# Fitting a helical minibinder to RimM

How does a small helical protein hold on to a surface that mixes greasy side chains, charges and exposed backbone? That is the problem posed by this site on the ribosome maturation factor RimM from Bacteroidota. Burying nonpolar surface is favorable when the shapes agree, but any polar group stripped of water needs a new partner.

Target sequence: MVNDNCLLIGRIAKTYGTDGEFLLKLDKQYSSDDFINEESVFVEIDGRLIPFFIEEISSRNDNSLIIKFDDIVSESRTNLILEKRVFVKYKKVRRERDGLDLFRELTGYEVIDNIHGKLGIIAELLEFNANPVFSIKSGKQEILIPANREFIESVDHKRKSILINSPKGLIDIYLNQ

Starting binder, 76 residues: LKERFVRMLVEELKNPEKYYPLVIGFKVRFGLTEEQAKRMVDRLREIVKTEGLGTNPEDLKIMKEKAEEVLREVKQ

Folding the sequences together gives this model.
């Protein structure tokens, strides 16, 4: 059964080169830098998520990665993964201080949405290496919003707030309980 | 077989919900037919159960050796 903490990121487009590498084409909202440091992925085969550890990964361009998996031998049935969807698992990340980026600095900030107004406070950043999700505490409930620069309209560090333009309907999922 | 894969294998072999994901994974990783992969999963589940294998270093070494042995057997 698929773990409910998995995020679709793209698909295996084709084999690449002669050394067991594959081209991973990312969905449009992602860049290669979002996932360049992943240690494993899941490939969906026959409705099941199959984990593969990454031996080598590099960027081919802004929207695709070249991946070699730890345990695929030359005679393996690699055609079973071609055109298959690829997922990453995200985890709750306790407050770590190494490798800070913009999104990690925003823990504790108030989130204001252009349409819905004040949503709540970012309680934590859930991370999959390069695919962060804001966990926003809104009264009694939690709102999960992908941490994406395209959604952030402005950041006010003095007031500790951010203004976002979320994709239409995303926040409504959580508010229509 | 690398340690991180063997560690995952011990945990997944204990989970009934992972039976078919394991079968599919063995088909892809090792080039096995579905029947060979099922035999490997069945054999490895029994080994983990009867020997009580966990994820400590000694158990992982045992699991790695057993997994490699079973893989050779099912390919014959």
């Amino acid at each position: 059964m698929v773990n409910d903490n998995c995020l679709l990121i793209g698909r295996i487009a084709k084999t690449y080169g002669t050394d067991g590498e594959f081209l991973l084409k990312l969905d449009k909202q992602y860049s290669s830098d979002d996932f360049i440091n992943e240690e494993s992925v899941f490939v969906e085969i026959d409705g099941r998520l199959i984990p593969f550890f990454i031996e080598e990964i590099s960027s081919r361009n802004d929207n695709s990665l070249i991946i070699k998996f730890d345990d695929i031998v030359s005679e393996s049935r690699t055609n079973l993964i071609l055109e298959k969807r690829v997922f990453v698992k995200y985890k709750k990340v306790r407050r770590e201080r190494d490798g800070l980026d913009l999104f990690r600095e925003l823990t504790g900030y108030e989130v204001i949405d252009n349409i819905h107004g004040k949503l709540g406070i970012i309680a934590e950043l859930l991370e999959f290496n390069a695919n962060p999700v804001f966990s926003i505490k809104s009264g009694k409930q939690e709102i999960l919003i992908p941490a994406n620069r395209e959604f952030i309209e402005s950041v006010d560090h003095k007031r500790k707030s951010i203004l976002i333009n979320s994709p239409k309907g995303l926040i409504d999922i959580y508010l229509n309980q | 077989l690398k340690e991180r894969f063997v560690r995952m294998l011990v945990e997944e072999l204990k989970n009934p919900e992972k039976y078919y994901p394991l079968v599919i994974g063995f088909k892809v990783r090792f080039g096995l037919t579905e029947e060979q992969a099922k035999r490997m999963v069945d054999r490895l589940r029994e080994i983990v159960k009867t020997e009580g294998l966990g994820t400590n270093p000694e158990d992982l070494k045992i699991m790695k050796e057993k997994a490699e042995e079973v893989l050779r057997e099912v390919k014959q």

All structures and outcomes here are computed, and none has been confirmed by experiment.

In the starting model, the binder's first helix lays Met8 against target Pro51 and Phe53, while binder Lys2 and Arg4 form salt bridges with target Asp70. Its second helix faces a nonpolar stretch that includes target Ile45, Ile50, Phe52, Leu80 and Ile81. Each round makes substitutions in the parent, meaning the best design so far, and is judged against it.

## Round 1: E12K

Binder Glu12, in the first helix, only grazes target Pro51. Reversing its charge is predicted to diminish binding, so the parent stays. Lys12 finds no lasting contact with the target, and the loss of so light a touch does little to explain the result.

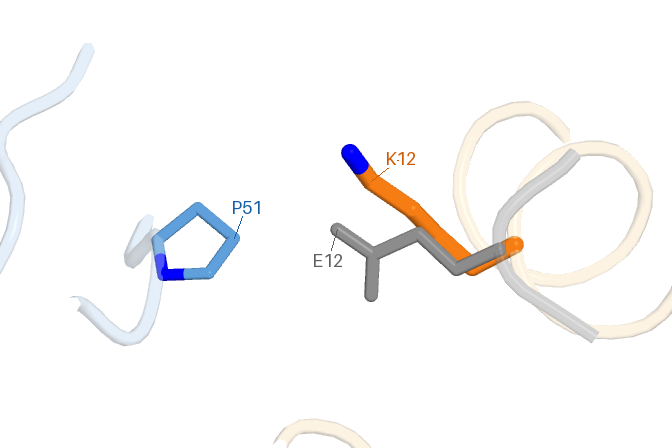
E12K near target Pro51, with the old side chain gray, the new one orange and target residues blue, as in all the close-ups. Only one of the repeated predictions is pictured each time, with dashes for its possible hydrogen bonds; the discussion ignores those that don't recur across predictions.

## Round 2: I24V/R29F

Both substitutions lie in the binder's second helix. Ile24 rests against target Ile45, Arg48 and Ile50, while Arg29 leans on target Phe52 and hydrogen-bonds to the backbone of Pro51.

The pair is predicted to diminish binding sharply and is dropped. The model cannot place this binder with confidence. Valine offers less nonpolar surface and a phenylalanine side chain cannot donate arginine's hydrogen bond, so either could be responsible.

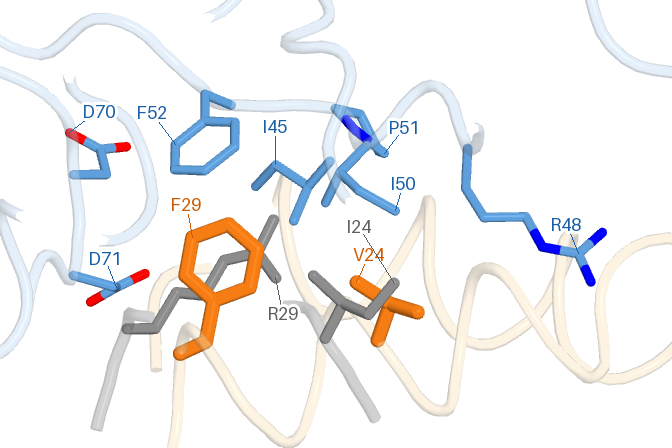
I24V and R29F with target Ile45, Arg48, Ile50, Pro51 and Phe52.

## Round 3: L1M/A37G

Neither Leu1, at the binder's N-terminus, nor Ala37, in its third helix, has a steady contact with the target. Changing both is predicted to boost binding, and this design becomes the parent. Met1 now brushes target Asp71, while Gly37 makes no lasting contact. The contacts offer little explanation, and neither substitution can be credited alone.

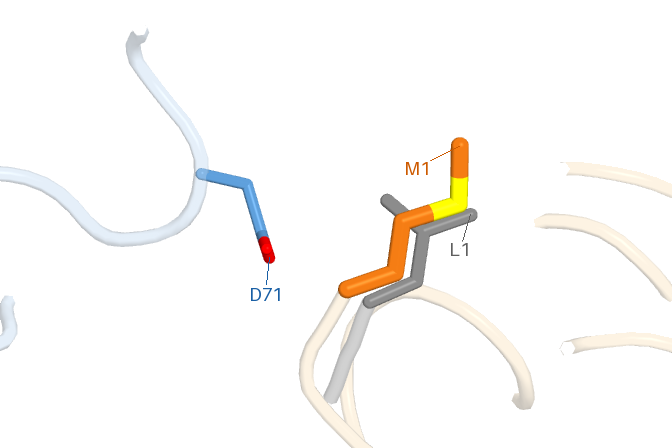
L1M beside target Asp71.

## Round 4: I24F

Binder Ile24, lying against target Ile45, Arg48 and Ile50, now changes on its own. With phenylalanine here, predicted binding falls steeply, and the parent is kept. Phe24 reaches Arg48 but loses the isoleucines. A broad, rigid ring probably cannot settle where the branched aliphatic side chain sits.

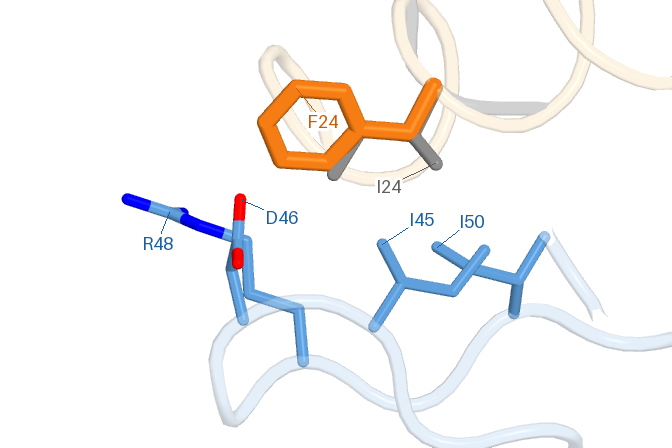
I24F among target Ile45, Asp46, Arg48 and Ile50.

## Round 5: P21I

Pro21, in the binder's second helix, touches target Arg48. Isoleucine in its place is predicted to boost binding and is carried forward. Ile21 keeps the Arg48 contact and extends to target Ile50, plausibly enlarging the nonpolar patch beside binder Ile24. Replacing proline also restores a backbone NH, which may suit the helix.

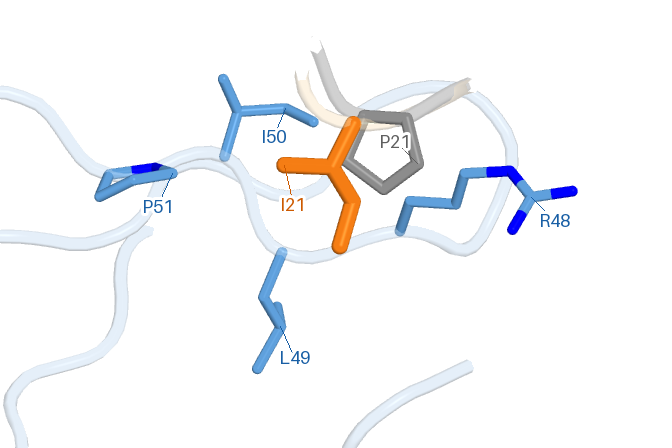
P21I with target Arg48, Leu49, Ile50 and Pro51.

## Round 6: I24Y

In the new parent, binder Ile24 nestles against target Ile45 and Ile50. Tyrosine is predicted to diminish binding greatly and is not kept.

Like phenylalanine, Tyr24 meets target Arg48 instead of the isoleucines. Binder Phe5, Ile21 and Lys27 also lose their contacts with target Asp71, Arg48 and Leu80, respectively. This suggests that a ring here shifts the binder's whole seating.

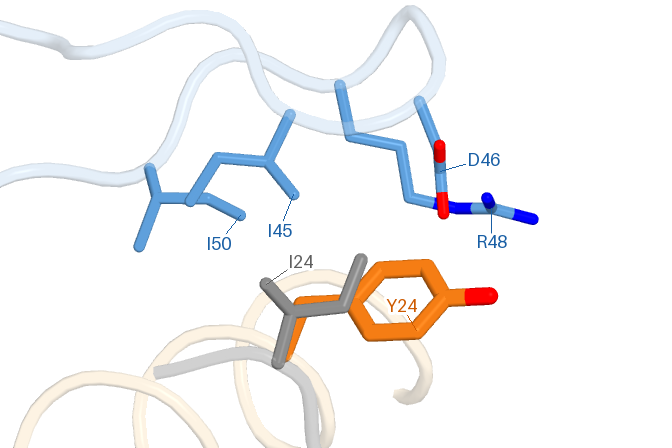
I24Y among target Ile45, Asp46, Arg48 and Ile50.

## Round 7: F5Y/K27Q

Binder Phe5, in the first helix, lies against target Asp71, and binder Lys27, in the second, against target Leu80. Together these substitutions leave predicted binding essentially unchanged, and the parent stands.

Tyr5 contacts target Phe53 as well as Asp71, whereas Gln27 only skims target Arg77 and Leu80. A gain may offset a loss, or both changes may simply be tolerated.

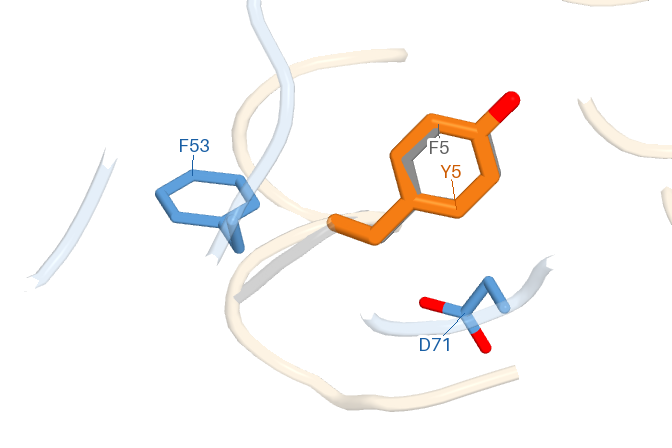
F5Y beside target Phe53 and Asp71.

## Round 8: M1D/E12Q

Binder Met1 lightly touches target Asp71, and binder Glu12 does the same at target Pro51. A large drop in binding is predicted for the pair, which is discarded.

Gln12 still grazes Pro51, and Asp1 now grazes target Asp70. Binder Lys2 loses its packing and salt bridge with Asp70, along with its backbone hydrogen bond to Asp71. A carboxylate near these acidic residues may repel the N-terminus, although Gln12 could share the blame.

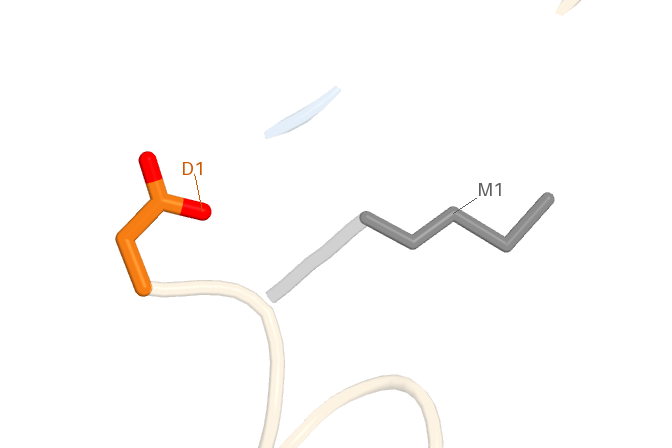
M1D, with the old binder laid onto the new pose and no target residue close enough to be drawn.

## Round 9: F5Y/F30Y/K49E

Binder Phe5 rests on target Asp71. Phe30, in the binder's second helix, brushes target Asp71 and Val73, and Lys49, in its third, has no steady target contact. The combination is predicted to boost binding and becomes the parent.

Tyr5 stays on Asp71, Tyr30 brushes target Glu75, and Glu49 makes no lasting contact. Binder Arg29 gives up its contact with Asp71 and its backbone hydrogen bond with Val73, gaining a backbone hydrogen bond to target Ser76. Binder Lys27 leaves target Leu80. The end of the second helix may be better seated against this target loop, but no single substitution is isolated as the cause.

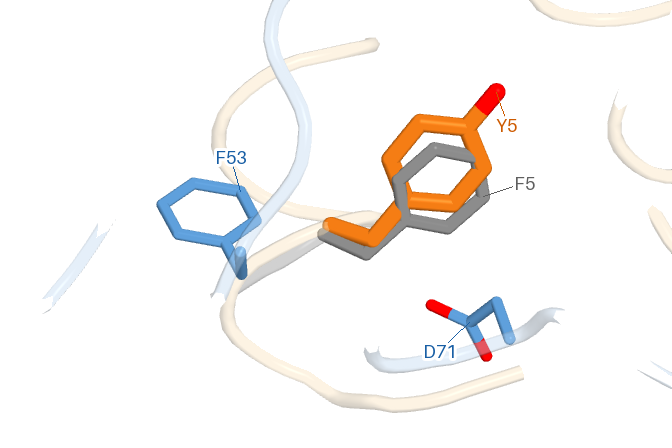
F5Y with target Phe53 and Asp71.

## Round 10: Y5R/E12N/I21S

Binder Tyr5 contacts target Asp71, binder Glu12 now has no steady partner, and binder Ile21 covers target Arg48 and Ile50. Replacing all three is predicted to diminish binding severely, so none is retained. No reliable binding geometry emerges. Losing nonpolar surface at position 21 is a plausible cause, but the other changes cannot be excluded.

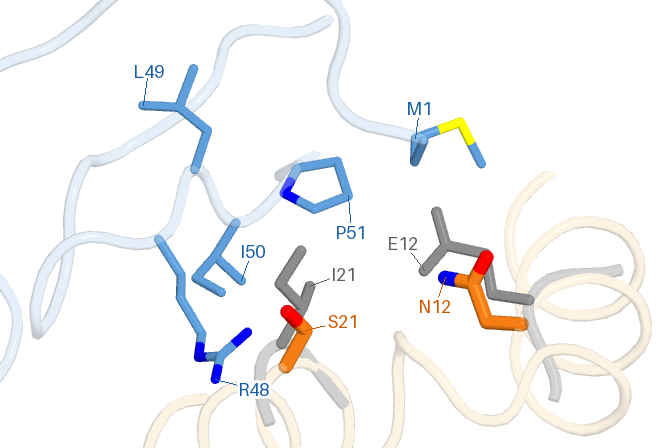
I21S and E12N with target Met1, Arg48, Leu49, Ile50 and Pro51.

## Round 11: I24V/L32G

Binder Ile24 sits against target Ile45 and Ile50. Leu32, in the loop after the binder's second helix, makes a backbone hydrogen bond to target Arg77. Predicted binding is far weaker with the smaller residues, and the parent remains.

Val24 and Gly32 both preserve these contacts. However, the backbone hydrogen bond between binder Val28 and target Arg77 disappears, while binder Lys2 and Arg29 move against target Asp71 and Arg29 regains its bond with Val73. Looser packing from valine or a more flexible loop from glycine could underlie the shift.

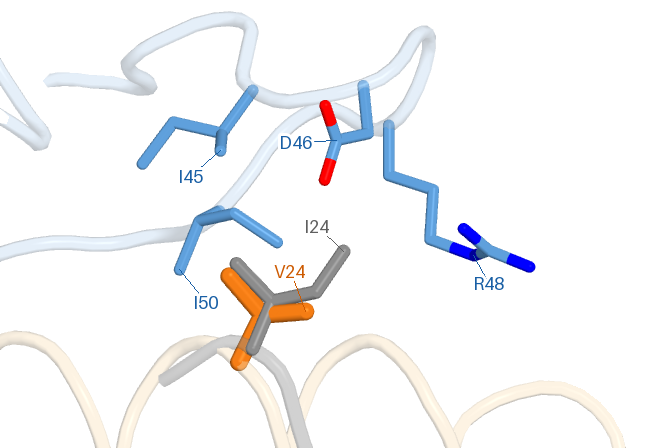
I24V among target Ile45, Asp46, Arg48 and Ile50.

## Round 12: Y5A/G31S

Binder Tyr5 lies on target Asp71, and the binder's loop residue Gly31 skims target Glu75, Ser76 and Arg77. These substitutions are predicted to diminish binding substantially and are left behind.

Ala5 touches target Phe53 instead, and Ser31 presses against Arg77. Binder Lys2 loses its salt bridge with target Glu55 and its backbone hydrogen bond to Asp71, and binder Val28 loses its bond with Arg77. Removing the ring may unsettle the N-terminus, or serine may disturb a turn suited to glycine.

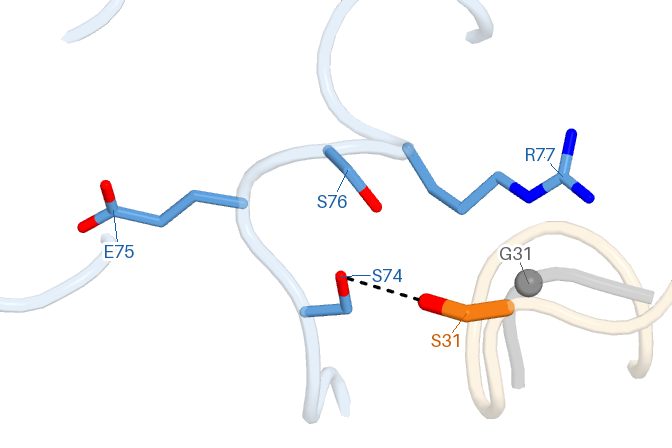
G31S beside target Ser74, Glu75, Ser76 and Arg77.

## Round 13: Y5H/K18Y

Binder Tyr5, against target Asp71, changes together with Lys18, a second-helix residue with no steady target contact. The prediction shows no appreciable change in binding, and the parent is retained.

His5 hydrogen-bonds to Asp71, and Tyr18 joins binder Glu17 and Ile21 in touching target Val2. Additional contacts need not improve a prediction, perhaps because they come at a cost in desolvation or flexibility.

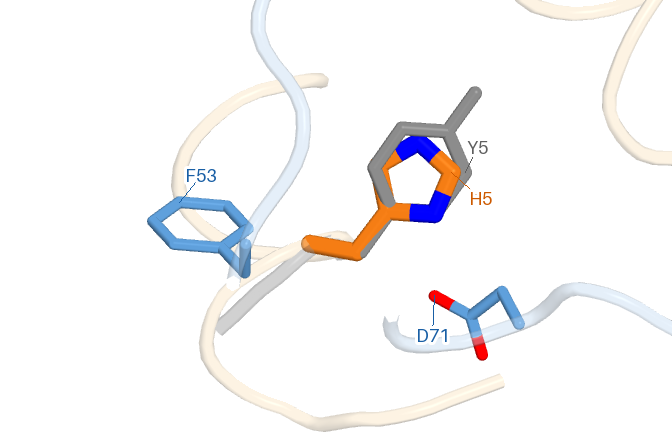
Y5H beside target Phe53 and Asp71.

## Round 14: V28H

Val28, in the binder's second helix, fits among target Phe52, Leu80 and Ile81, and its backbone hydrogen-bonds to that of target Arg77. Histidine is predicted to diminish binding by a wide margin and is set aside.

His28 touches target Ile45 and Leu80 but loses Phe52, Ile81 and the Arg77 bond. Binder Arg29 and Leu32 lose their backbone hydrogen bonds to target Ser76 and Arg77, while binder Tyr5 gains target Phe53. The larger, polar ring probably fits this nonpolar hollow poorly and displaces its neighbors.

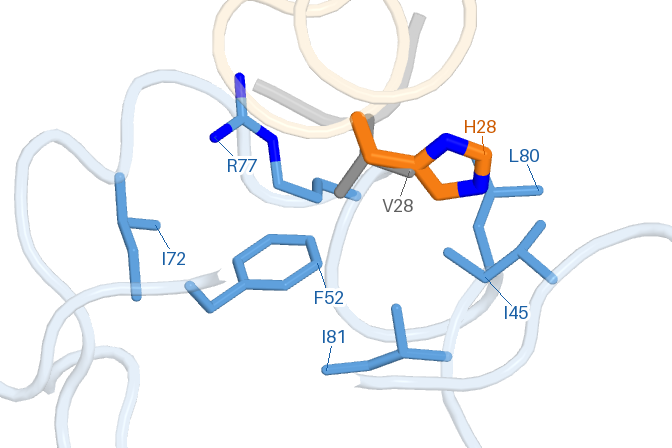
V28H with target Ile45, Phe52, Ile72, Arg77, Leu80 and Ile81.

## Round 15: R4I/I21V

Arg4, in the binder's first helix, lies on target Phe53, hydrogen-bonds to the backbone of Ile54 and forms a salt bridge with Asp70. Binder Ile21 contacts target Arg48 and Ile50. The predicted loss of binding is large, so the parent stays.

Val21 keeps its partners, but Ile4 retains only Phe53. Binder Tyr5 gains Phe53, while binder Lys2 loses target Glu55 and binder Arg29 loses target Pro51 and Phe52. The missing polar interactions of Arg4 are the likelier cause, though the two substitutions are not separated.

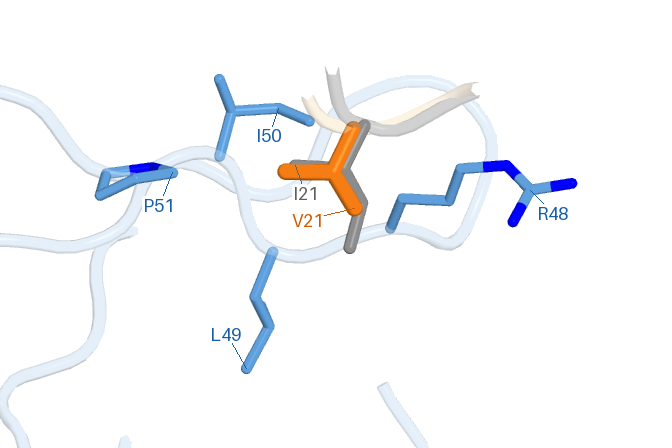
I21V with target Arg48, Leu49, Ile50 and Pro51.

## Round 16: R4E/I24L/Y30W

Binder Arg4 engages target Phe53, Ile54 and Asp70, binder Ile24 meets target Ile45 and Ile50, and binder Tyr30 grazes target Glu75. This set is predicted to diminish binding markedly and is not adopted.

The model finds no dependable placement for the binder. Glu4 would put a negative charge where Asp70 had a positive partner, but the altered shapes at positions 24 and 30 may also matter.

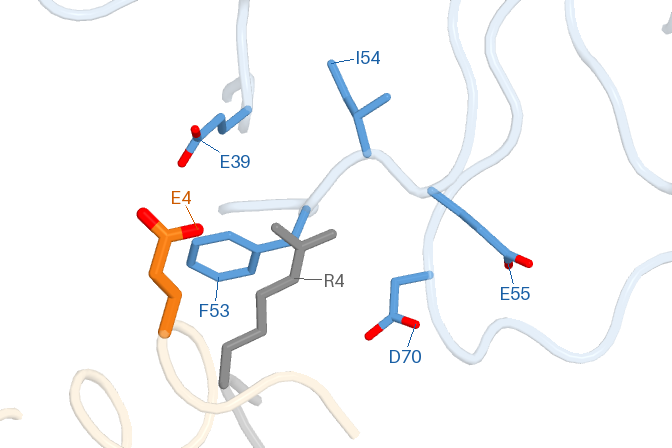
R4E with target Glu39, Phe53, Ile54, Glu55 and Asp70.

## Round 17: V28L

Binder Val28, among target Phe52, Leu80 and Ile81 and backbone-bonded to Arg77, is replaced by leucine. Predicted binding drops steeply, and valine stays.

Leu28 keeps all the same partners, so the contacts alone do not explain the loss. Since histidine also fares poorly, the hollow may have little room for anything larger than valine, whatever its polarity.

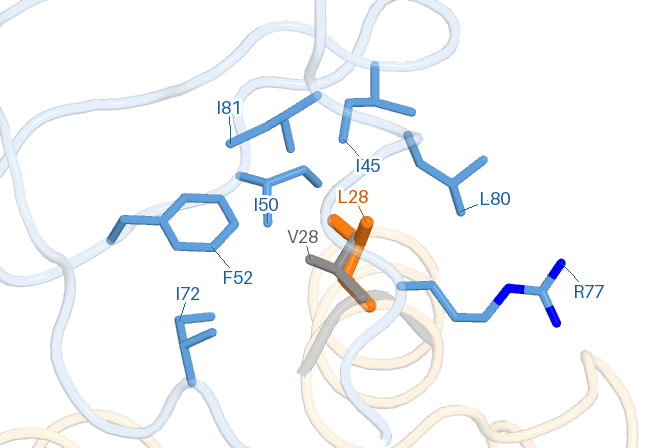
V28L with target Ile45, Ile50, Phe52, Ile72, Arg77, Leu80 and Ile81.

## What this target wants from a binder

The best design comes from round 9 and carries L1M/F5Y/P21I/F30Y/A37G/K49E. It is predicted to bind far better than the start, and its interface is modelled with confidence.

Final sequence: MKERYVRMLVEELKNPEKYYILVIGFKVRYGLTEEQGKRMVDRLREIVETEGLGTNPEDLKIMKEKAEEVLREVKQ

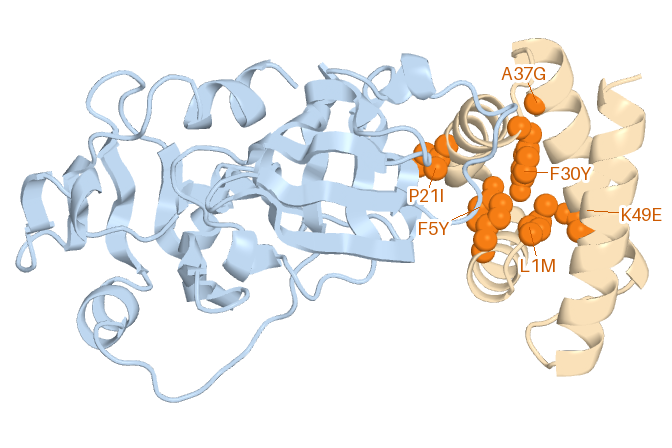
The final complex, with the target pale blue, the binder pale orange and the side chains that differ from the start shown as orange spheres.

The predictions favor closely fitted aliphatic side chains along the binder's second helix: Ile21 against target Arg48 and Ile50, Ile24 against target Ile45 and Ile50, and Val28 among target Phe52, Leu80 and Ile81. Single substitutions give the clearest evidence here. They favor isoleucine over proline at position 21, and argue against aromatic rings at 24 and larger residues at 28. Valine and leucine at 24 also appear only in poorer designs, though always with other changes.

Around this core, the models favor keeping binder Lys2 and Arg4 positive near target Glu55 and Asp70, and binder Met8 against target Pro51 and Phe53. A ring at binder position 5, beside target Asp71, appears acceptable as phenylalanine, tyrosine or histidine. Binder Arg29 bonds to the backbone of target Pro51, and backbone hydrogen bonds from binder Val28, Arg29 and Leu32 tie the end of the second helix to target Ser76 and Arg77.

Less certainly, because the evidence comes from combined substitutions, the predictions favor avoiding acidic residues at binder positions 1 and 4, preserving Arg29, and leaving the Gly31–Leu32 loop intact.